The binder covered a patch on one face of the target where two loops and neighboring strands meet. Much of it is greasy, with valine, proline, phenylalanine, leucine and isoleucine side chains exposed, but two aspartates and several free backbone groups break up the nonpolar surface. The target is the C-terminal domain-containing protein of translation elongation factor EFTu/EF1A from Flavobacteriales bacterium, and the binder is a nanobody. The structures are models, and every effect on binding reported here comes from a computed interface score, not from an experiment.

Target sequence: MSTSSEIFAQIAFLSTKNGGRSVPFGQGFSPKLVFDSSPCEYFTIFNLSDSDTLFPGDQIKLQLQIKGNPGIHLHKGASFILLEGQRTIGSGTIMDILSEQ

Starting nanobody sequence: QVQLQESGGGLVQAGGSLRLSCAASGSNVSEMRRGWYRQAPGKEREFVAGIDVDDETFYADSVKGRFTISRDNDTVYLQMNSLKPEDTAVYYCAAFGLNTDGPNPIDSYWGQGTQVTVSS

This is the structural model for those sequences.
């Protein structure tokens, strides 16, 4: 049974100088999410429009979808990192869980 | 509300240079990230160059070493050198504000575009 969750999160993207992405990112941006409490990687979908762009170093609150079933790791206040390949590109904290399927 | 207007496009021979300008007006433009994008016929719009509020610059691989983004107050420039026919496109400037308190996390503003045509 496939599952997904919608969350609202505070995210800090690493600047390029601190090892983050070398270029901005927009729609189609789909990093993996790893909770601090588990080594499992989860695919994400960010709620960005076609015209929206995020820059390395940005700090922002935004909605995203987590694919899969994180179980007990998915809760308000949970901390996570964002990965692109093996590169850490940001970190965040869940502020709210909007829906779970 | 932010308004952006590109200028400086035109026809140029391969190997030539053009300088694009993006004039901006409106509140808080100086606190926005700025960028240049381009769209060739039949292709999706693609990132070309960006500059953040601390003047850190970013470039697509296809233009690194040939294009330079810069900012003077609220006006952003794109110096395009060693132009190639594949650089032919409509070039758009953009400004991106971050909304920390609203339902939409990014305020995105776009110019109307300026045509750059590079002849072989």
């Amino acid at each position: 049974m496939s599952t997904s969750s919608e969350i609202f999160a505070q995210i800090a993207f690493l600047s390029t100088k601190n090892g983050g992405r070398s270029v901005p990112f927009g729609q189609g941006f789909s990093p993996k999410l790893v909770f601090d409490s588990s080594p499992c990687e989860y695919f994400t979908i960010f709620n960005l429009s076609d015209s929206d762009t995020l820059f390395p170093g940005d700090q922002i609150k935004l909605q995203l979808q987590i694919k899969g079933n994180p179980g007990i790791h998915l809760h308000k206040g949970a901390s996570f990192i964002l990965l692109e390949g093996q590169r850490t590109i940001g970190s965040g904290t869940i502020m709210d869980i909007l829906s779970e399927q | 509300q932010v308004q952006l207007q590109e200028s400086g496009g035109g026809l140029v021979q391969a190997g030539g240079s053009l300088r694009l300008s993006c004039a901006a007006s409106g509140s808080n433009v100086s606190e926005m990230r700025r960028g240049w994008y381009r769209q060739a016929p039949g292709k999706e719009r693609e990132f070309v160059a960006g500059i953040d509020v601390d003047d850190e610059t970013f470039y697509a691989d296809s233009v690194k070493g040939r294009f330079t983004i810069s900012r003077d107050n609220d006006t952003v420039y794109l110096q395009m050198n060693s132009l190639k026919p594949e650089d032919t496109a409509v070039y758009y400037c953009a400004a991106f504000g971050l909304n920390t308190d609203g339902p939409n996390p990014i305020d995105s503003y776009w110019g109307q575009g300026t045509q750059v045509t590079v002849s072989s």

Residues are numbered sequentially along each chain, not by an antibody scheme. In the starting model, binder F47 and F58 lay on target V23 and P24, and F58 also reached F55 and P56. Binder R33 formed a salt bridge with target D58 and packed on F55, which F96 also covered. From CDR3, L98 packed on D58, P105 on I60 and L62, and I106 on D52 and L54, while S108 hydrogen-bonded to D52 and to the backbone of S51. Every mutant carried two mutations, so no outcome can be assigned to one of them alone.

The first mutant combined L98→Q and T100→R, both in CDR3. Flag on this pair: possible affinity loss, predicted to be large. L98 had packed on target D58, and T100 had only grazed K61. The model could not place the new side chains with confidence, so their contacts are unknown. One plausible reason is that R100 brought a positive charge towards the target's own lysine, K61.

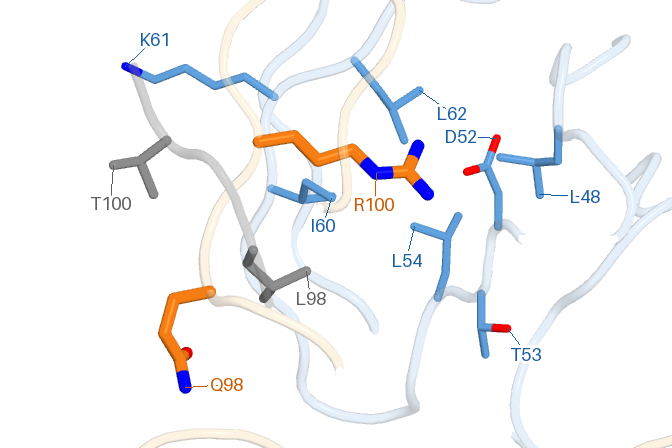
Binder mutations L98→Q and T100→R near target D52, K61 and L62, with the old side chains in gray, the new ones in orange and the target's residues in blue. Dashes in these pictures mark polar contacts in a single prediction; the description keeps to bonds found in a majority of the models.

The next mutant paired L98→Y with I106→K. Its predicted affinity, set against the unchanged incumbent, came out far behind. I106 had packed on target D52 and L54, and L98 on D58. Neither replacement could be positioned reliably. A lysine near D52 might have seemed favorable on charge alone, so the contacts do not explain the result.

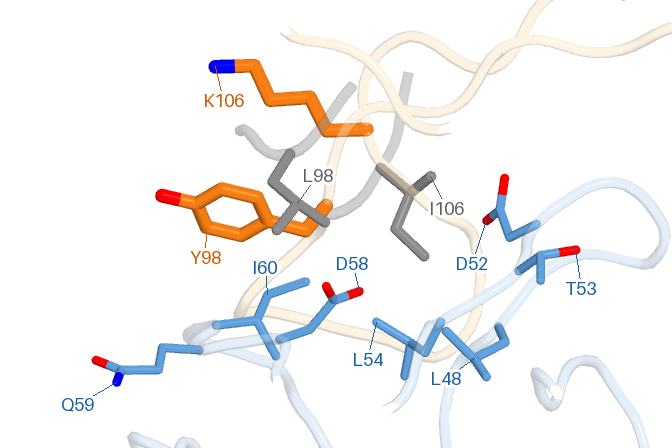
Binder mutations L98→Y and I106→K, laid onto the earlier design's pose, beside target D52, L54 and D58.

In another mutant, D52→R in CDR2 accompanied I106→T in CDR3. There was reason to expect plainly stronger binding to the target, as modelled, and both mutations were carried forward. Binder D52 had merely brushed target F55; R52 packed on F55 and G57, hydrogen-bonded to the backbone of G57 and formed a salt bridge with D58. T106 gave up the isoleucine's packing on target D52 and L54, but its side chain hydrogen-bonded to D52 and to the backbone of T53, and its backbone also bonded to D52. Some contacts of Y37, F58 and P105 were lost. The likely gain was opposite charge at D58, where the binder had previously offered an acid.

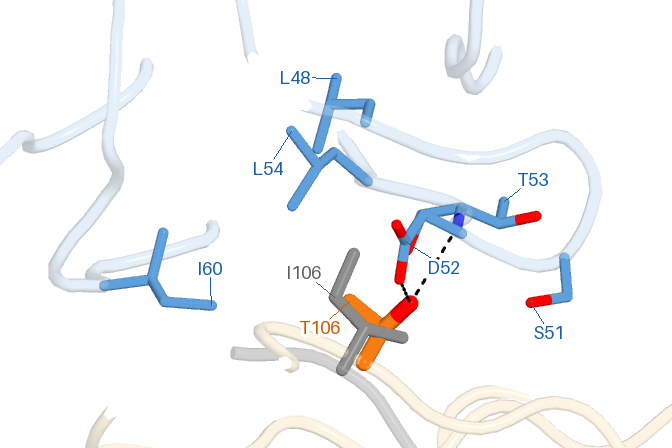
Binder mutation I106→T beside target D52, T53 and L54.

R34→N and E56→Y were then tested on the new incumbent. Flag on the pair: possible affinity loss, large by prediction. R34 had only skimmed target F55, whereas the side chain of E56 had hydrogen-bonded to the backbone of T16 and K17. The mutant's interface was not modelled securely. Tyrosine removed a negative charge close to the lysine K17, which may have contributed.

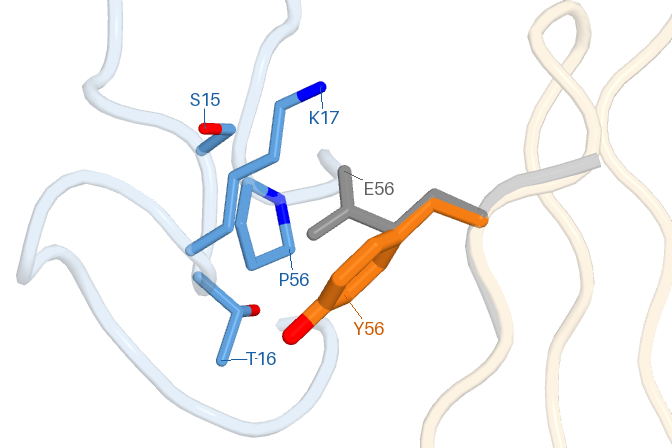
Binder mutation E56→Y, laid onto the earlier design's pose, near target S15, T16 and K17.

T106→N was combined with S108→H. The predicted affinity of this variant, against the incumbent, came out far behind. T106 had held target D52 and the backbone of T53 through hydrogen bonds, and the S108 side chain had bonded to the backbone of S51. No dependable placement was available for either replacement. Histidine is much larger than serine, so crowding at position 108 is a possible cause.

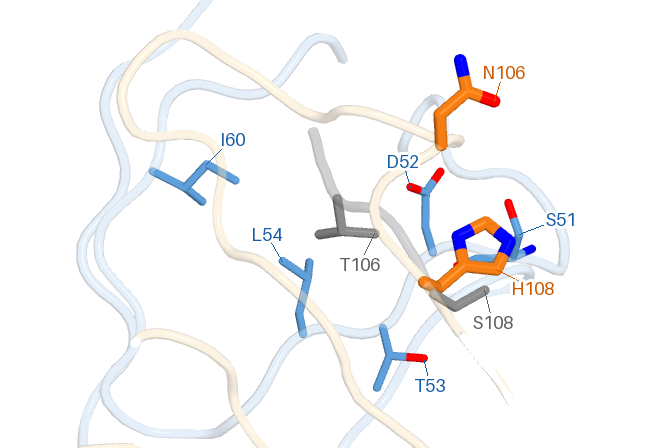
Binder mutations T106→N and S108→H, laid onto the earlier design's pose, near target S51, D52 and T53.

R33→N in CDR1 was joined by N99→R in CDR3. There was reason to expect plainly stronger binding, according to the prediction, and the pair entered the incumbent. R33 had formed a salt bridge with target D58, hydrogen-bonded to the backbone of T53 and packed on F55. N33 kept the F55 packing and replaced the salt bridge with a hydrogen bond to D58. R99 only grazed I60, where N99 had made no steady contact. Elsewhere, E56 gained a bond to S15, and F58 gained packing on S22 and V23. With R52 already supplying positive charge at D58, a second arginine there may have been dispensable.

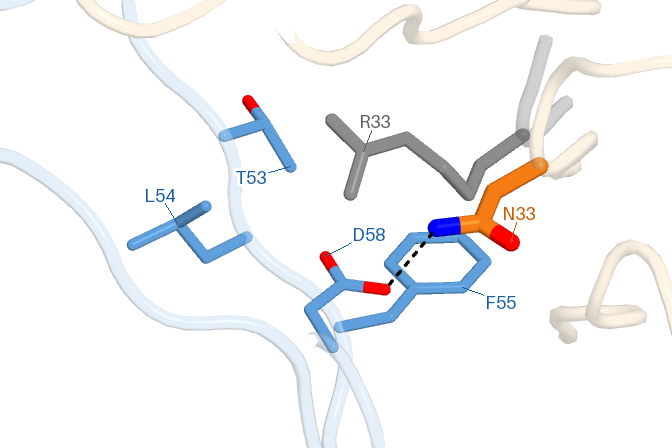
Binder mutation R33→N near target T53, F55 and D58.

The following mutant carried R34→K and S108→L. Flag on these mutations: possible affinity loss, again predicted to be large. R34 had barely met target F55, while S108 had hydrogen-bonded to the backbone of S51. The modelled arrangement of the new residues was too uncertain to read. A leucine side chain cannot form that hydrogen bond, which offers one possible reason.

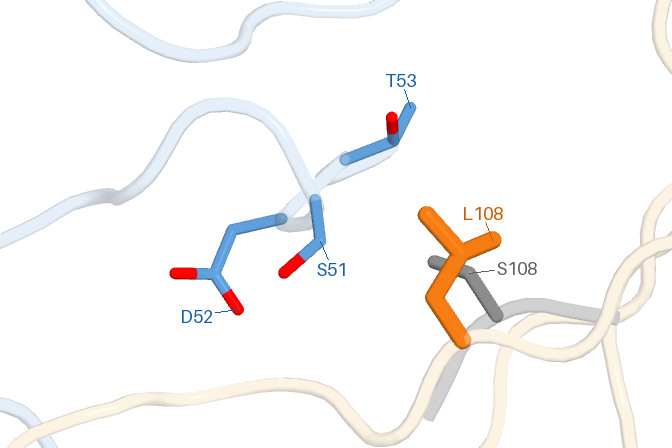
Binder mutation S108→L near target S51, D52 and T53.

I51→V and E56→K, both in CDR2, were tried together. The predicted affinity, compared with the incumbent's, came out far behind. I51 had touched target F55 only lightly. E56 had hydrogen-bonded to S15 and to the backbone of K17, and had packed on K17. The new contacts could not be assigned with confidence, but a lysine facing target K17 would set like charges close together.

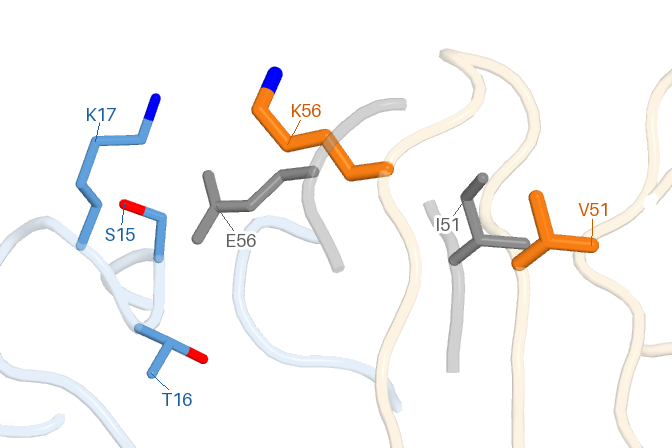
Binder mutations I51→V and E56→K near target S15, T16 and K17.

G35→R was paired with L98→R. There was reason to expect much weaker binding to the target, by the same computation. G35 had made slight contact with target F55, and L98 had packed on D58 and I60. Neither arginine had a trustworthy position in the model. Replacing glycine, which has no side chain beyond hydrogen, with a long arginine may have caused crowding.

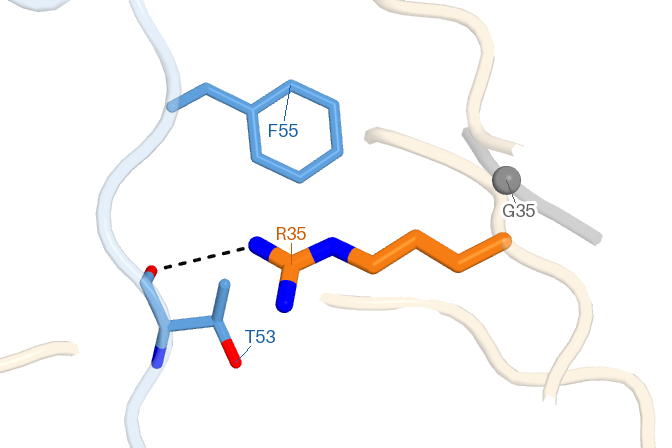
Binder mutation G35→R near target T53 and F55.

R34→M in CDR1 and F58→L in CDR2 formed the next pair. Flag on the pair: possible affinity gain, plain in the prediction, and both mutations were carried forward. M34 grazed target F55 much as R34 had. F58 had packed on T16, S22, V23, P24, F55 and P56; L58 kept only V23, F55 and P56, and E56 lost its bond to S15. Contact number therefore did not account for the gain. Leucine may have fitted this nonpolar patch with less bulk.

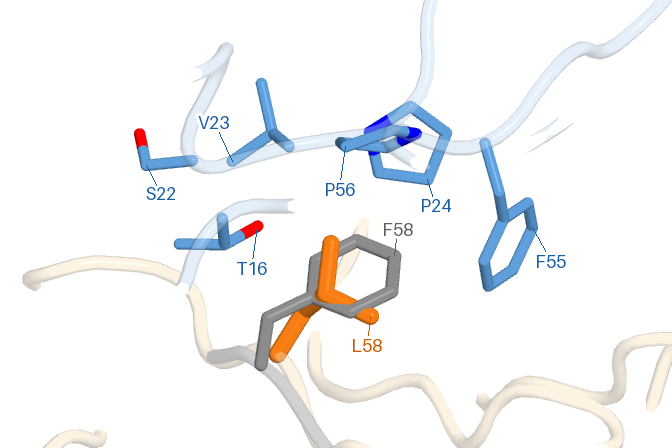
Binder mutation F58→L near target V23, F55 and P56.

Phenylalanine was placed at two CDR2 positions through I51→F and L58→F. The variant's predicted affinity, set against the running best, came out far behind. F51 still only skimmed target F55, and F58 packed on F55 and P56 but no longer on V23. P105 gained packing on L48. Meanwhile, R52 lost its bond to the backbone of P56, and E56 lost those to the backbone of T16 and K17. The added bulk may have disturbed these polar contacts.

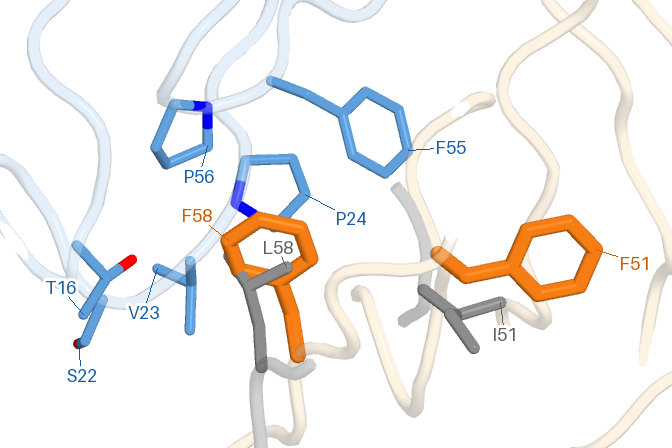
Binder mutations I51→F and L58→F near target V23, F55 and P56.

P105→W and T106→I changed adjacent CDR3 residues. There was reason to expect much weaker binding, in the model's estimate. P105 had packed on target D52 and L62; W105 packed on F8, I60, K61 and L62 and bonded to the backbone of K61. I106 packed on D52, L54 and I60 but lost all the hydrogen bonds T106 had made to D52 and the backbone of T53. Losing that polar anchoring may have outweighed the wider packing.

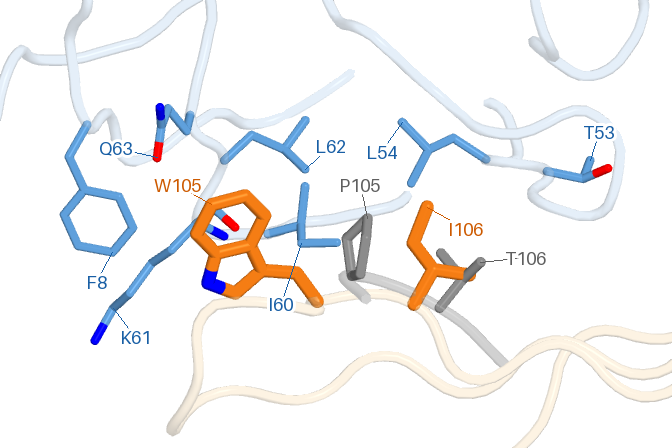
Binder mutations P105→W and T106→I near target L54, I60, K61 and L62.

F96→W was tested with T106→A. Flag on these two: possible affinity loss, and a large one as predicted. F96 had packed on target T53 and F55, while T106 had combined its hydrogen bonds with packing on L54. The replacements had no reliable modelled pose. Alanine lacks the hydroxyl group threonine used for side-chain hydrogen bonding, a possible contributor.

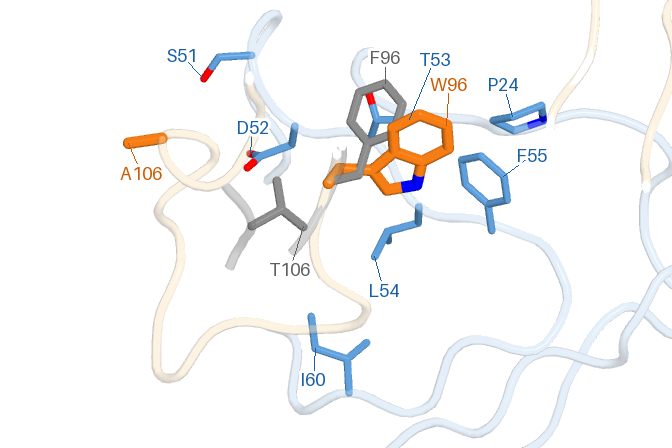
Binder mutations F96→W and T106→A, laid onto the earlier design's pose, near target D52, T53 and F55.

N33→R returned arginine to CDR1 alongside T106→N in CDR3. The predicted affinity of this variant, beside the incumbent's, came out far behind. R33 regained the salt bridge with target D58 and the bond to the backbone of T53, and still packed on F55. N106, however, only packed on D52, without threonine's hydrogen bonds, and L98 lost its packing on D58. The regained charge pairing apparently did not compensate for these losses.

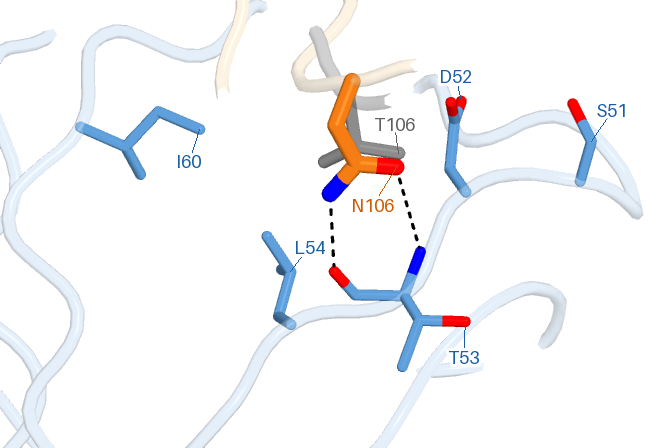
Binder mutation T106→N near target D52, T53 and L54.

L58→S and P105→N were then combined. There was reason to expect much weaker binding to the target, on the computed evidence. L58 had packed on V23, F55 and P56, and P105 on D52 and L62. The new interface remained unresolved. Serine is small and polar, so it probably suited the nonpolar patch under position 58 poorly.

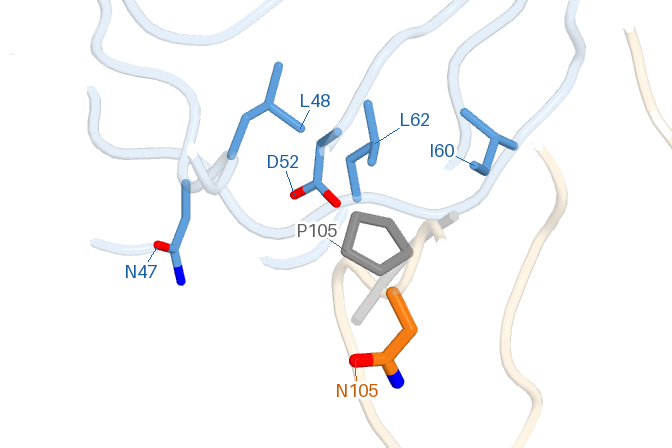
Binder mutation P105→N near target D52, I60 and L62.

G50→M in CDR2 accompanied P105→Y in CDR3. Flag on this combination: possible affinity loss, predicted to be large. M50 packed on target F55, which G50 had only grazed. Y105 packed on L48, D52, I60 and L62, and made hydrogen bonds to D52 and the backbone of Q63. Yet N33 and L58 lost their packing on F55, and F47 lost V23. The two larger side chains may have displaced those established contacts.

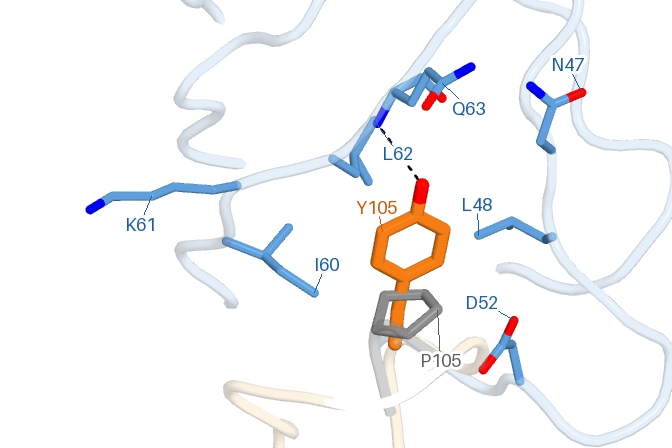
Binder mutation P105→Y near target L48, D52, I60 and L62.

P105→Y was also tried with T106→R. The predicted affinity, relative to the incumbent, came out far behind. This time Y105 held no steady target contact. R106 packed on target D52 and I60 and formed a salt bridge with D52, but threonine's hydrogen bonds and its packing on L54 disappeared. E56 also lost its bond to the backbone of T16. Opposite charge at D52 was evidently not enough to rescue the pair.

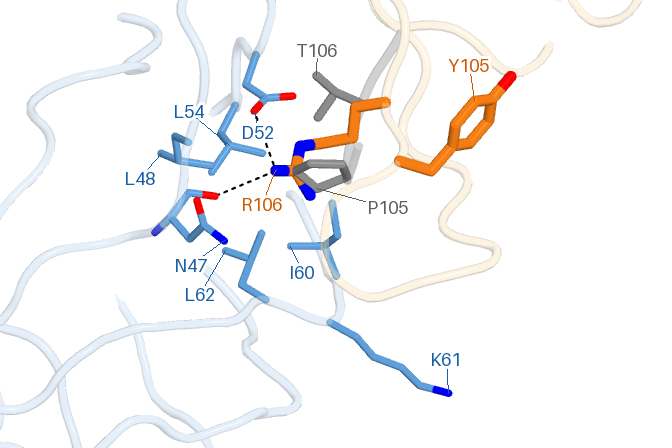
Binder mutations P105→Y and T106→R near target D52, L54 and I60.

N33→R reappeared, now with E56→W. There was reason to expect much weaker binding, as computed. N33 had packed on target F55 and bonded to D58; E56 had bonded to the backbone of T16 and K17 and packed on K17. The model gave no firm contacts for the replacements. Tryptophan, like tyrosine before it, removed the negative charge near K17.

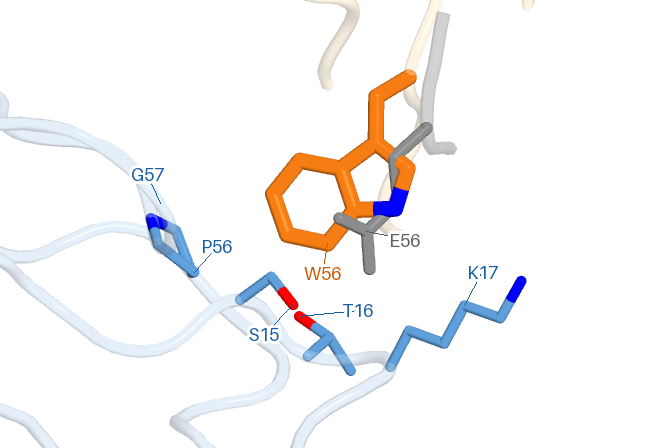
Binder mutation E56→W near target S15, T16 and K17.

L58→R and Y59→R put two arginines side by side in CDR2. Flag on the pair: possible affinity loss, large in the prediction. L58 had packed on target V23, F55 and P56, while Y59 had only brushed S22 and V23. Neither arginine could be located confidently. A charged side chain was probably a poor match for the nonpolar surface beneath position 58.

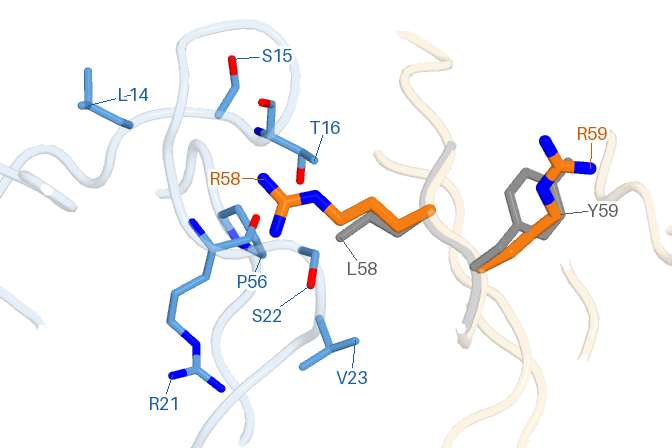
Binder mutations L58→R and Y59→R, laid onto the earlier design's pose, near target S22, V23 and P56.

The incumbent after this mutant was the overall best, predicted to bind far better than the starting design. It carried R33→N, R34→M, D52→R, F58→L, N99→R and I106→T.

Final nanobody sequence: QVQLQESGGGLVQAGGSLRLSCAASGSNVSEMNMGWYRQAPGKEREFVAGIRVDDETLYADSVKGRFTISRDNDTVYLQMNSLKPEDTAVYYCAAFGLRTDGPNPTDSYWGQGTQVTVSS

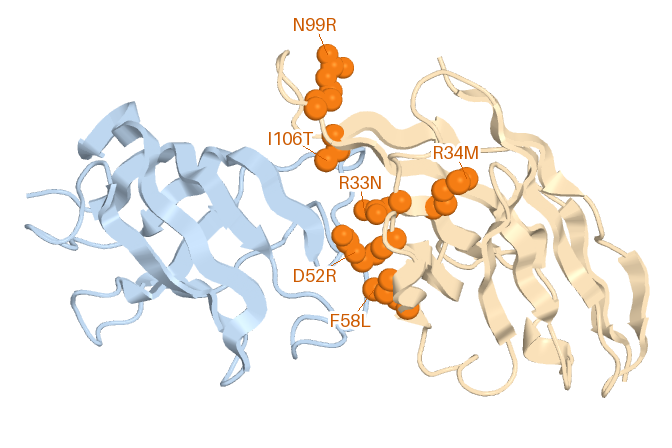
The whole final complex, with the target in pale blue, the binder in pale orange and the side chains that differ from the start shown as orange spheres.

For this target, the predictions favored a nonpolar core with polar anchors around it. Beside target V23, F55 and P56, they favored a medium-sized nonpolar residue at binder position 58: leucine was in the best design, and the mutants with phenylalanine, serine or arginine in its place fell behind. At target D58, they favored arginine at position 52 with the smaller, polar asparagine at 33. Position 106 appeared to want threonine, which both bonded to D52 and the backbone of T53 and packed on L54; asparagine, isoleucine, alanine and arginine all appeared in losing pairs. Glutamate at 56 suited the surroundings of K17, and neutral or positive replacements are best avoided. Serine at 108, proline at 105, leucine at 98 and phenylalanine at 96 were also best left alone, since no mutant that changed them was predicted to improve binding. Extra bulk or extra contacts in CDR3 were no guarantee of a better score. Because mutations always came in pairs, each of these preferences is a supported inference, not an isolated effect.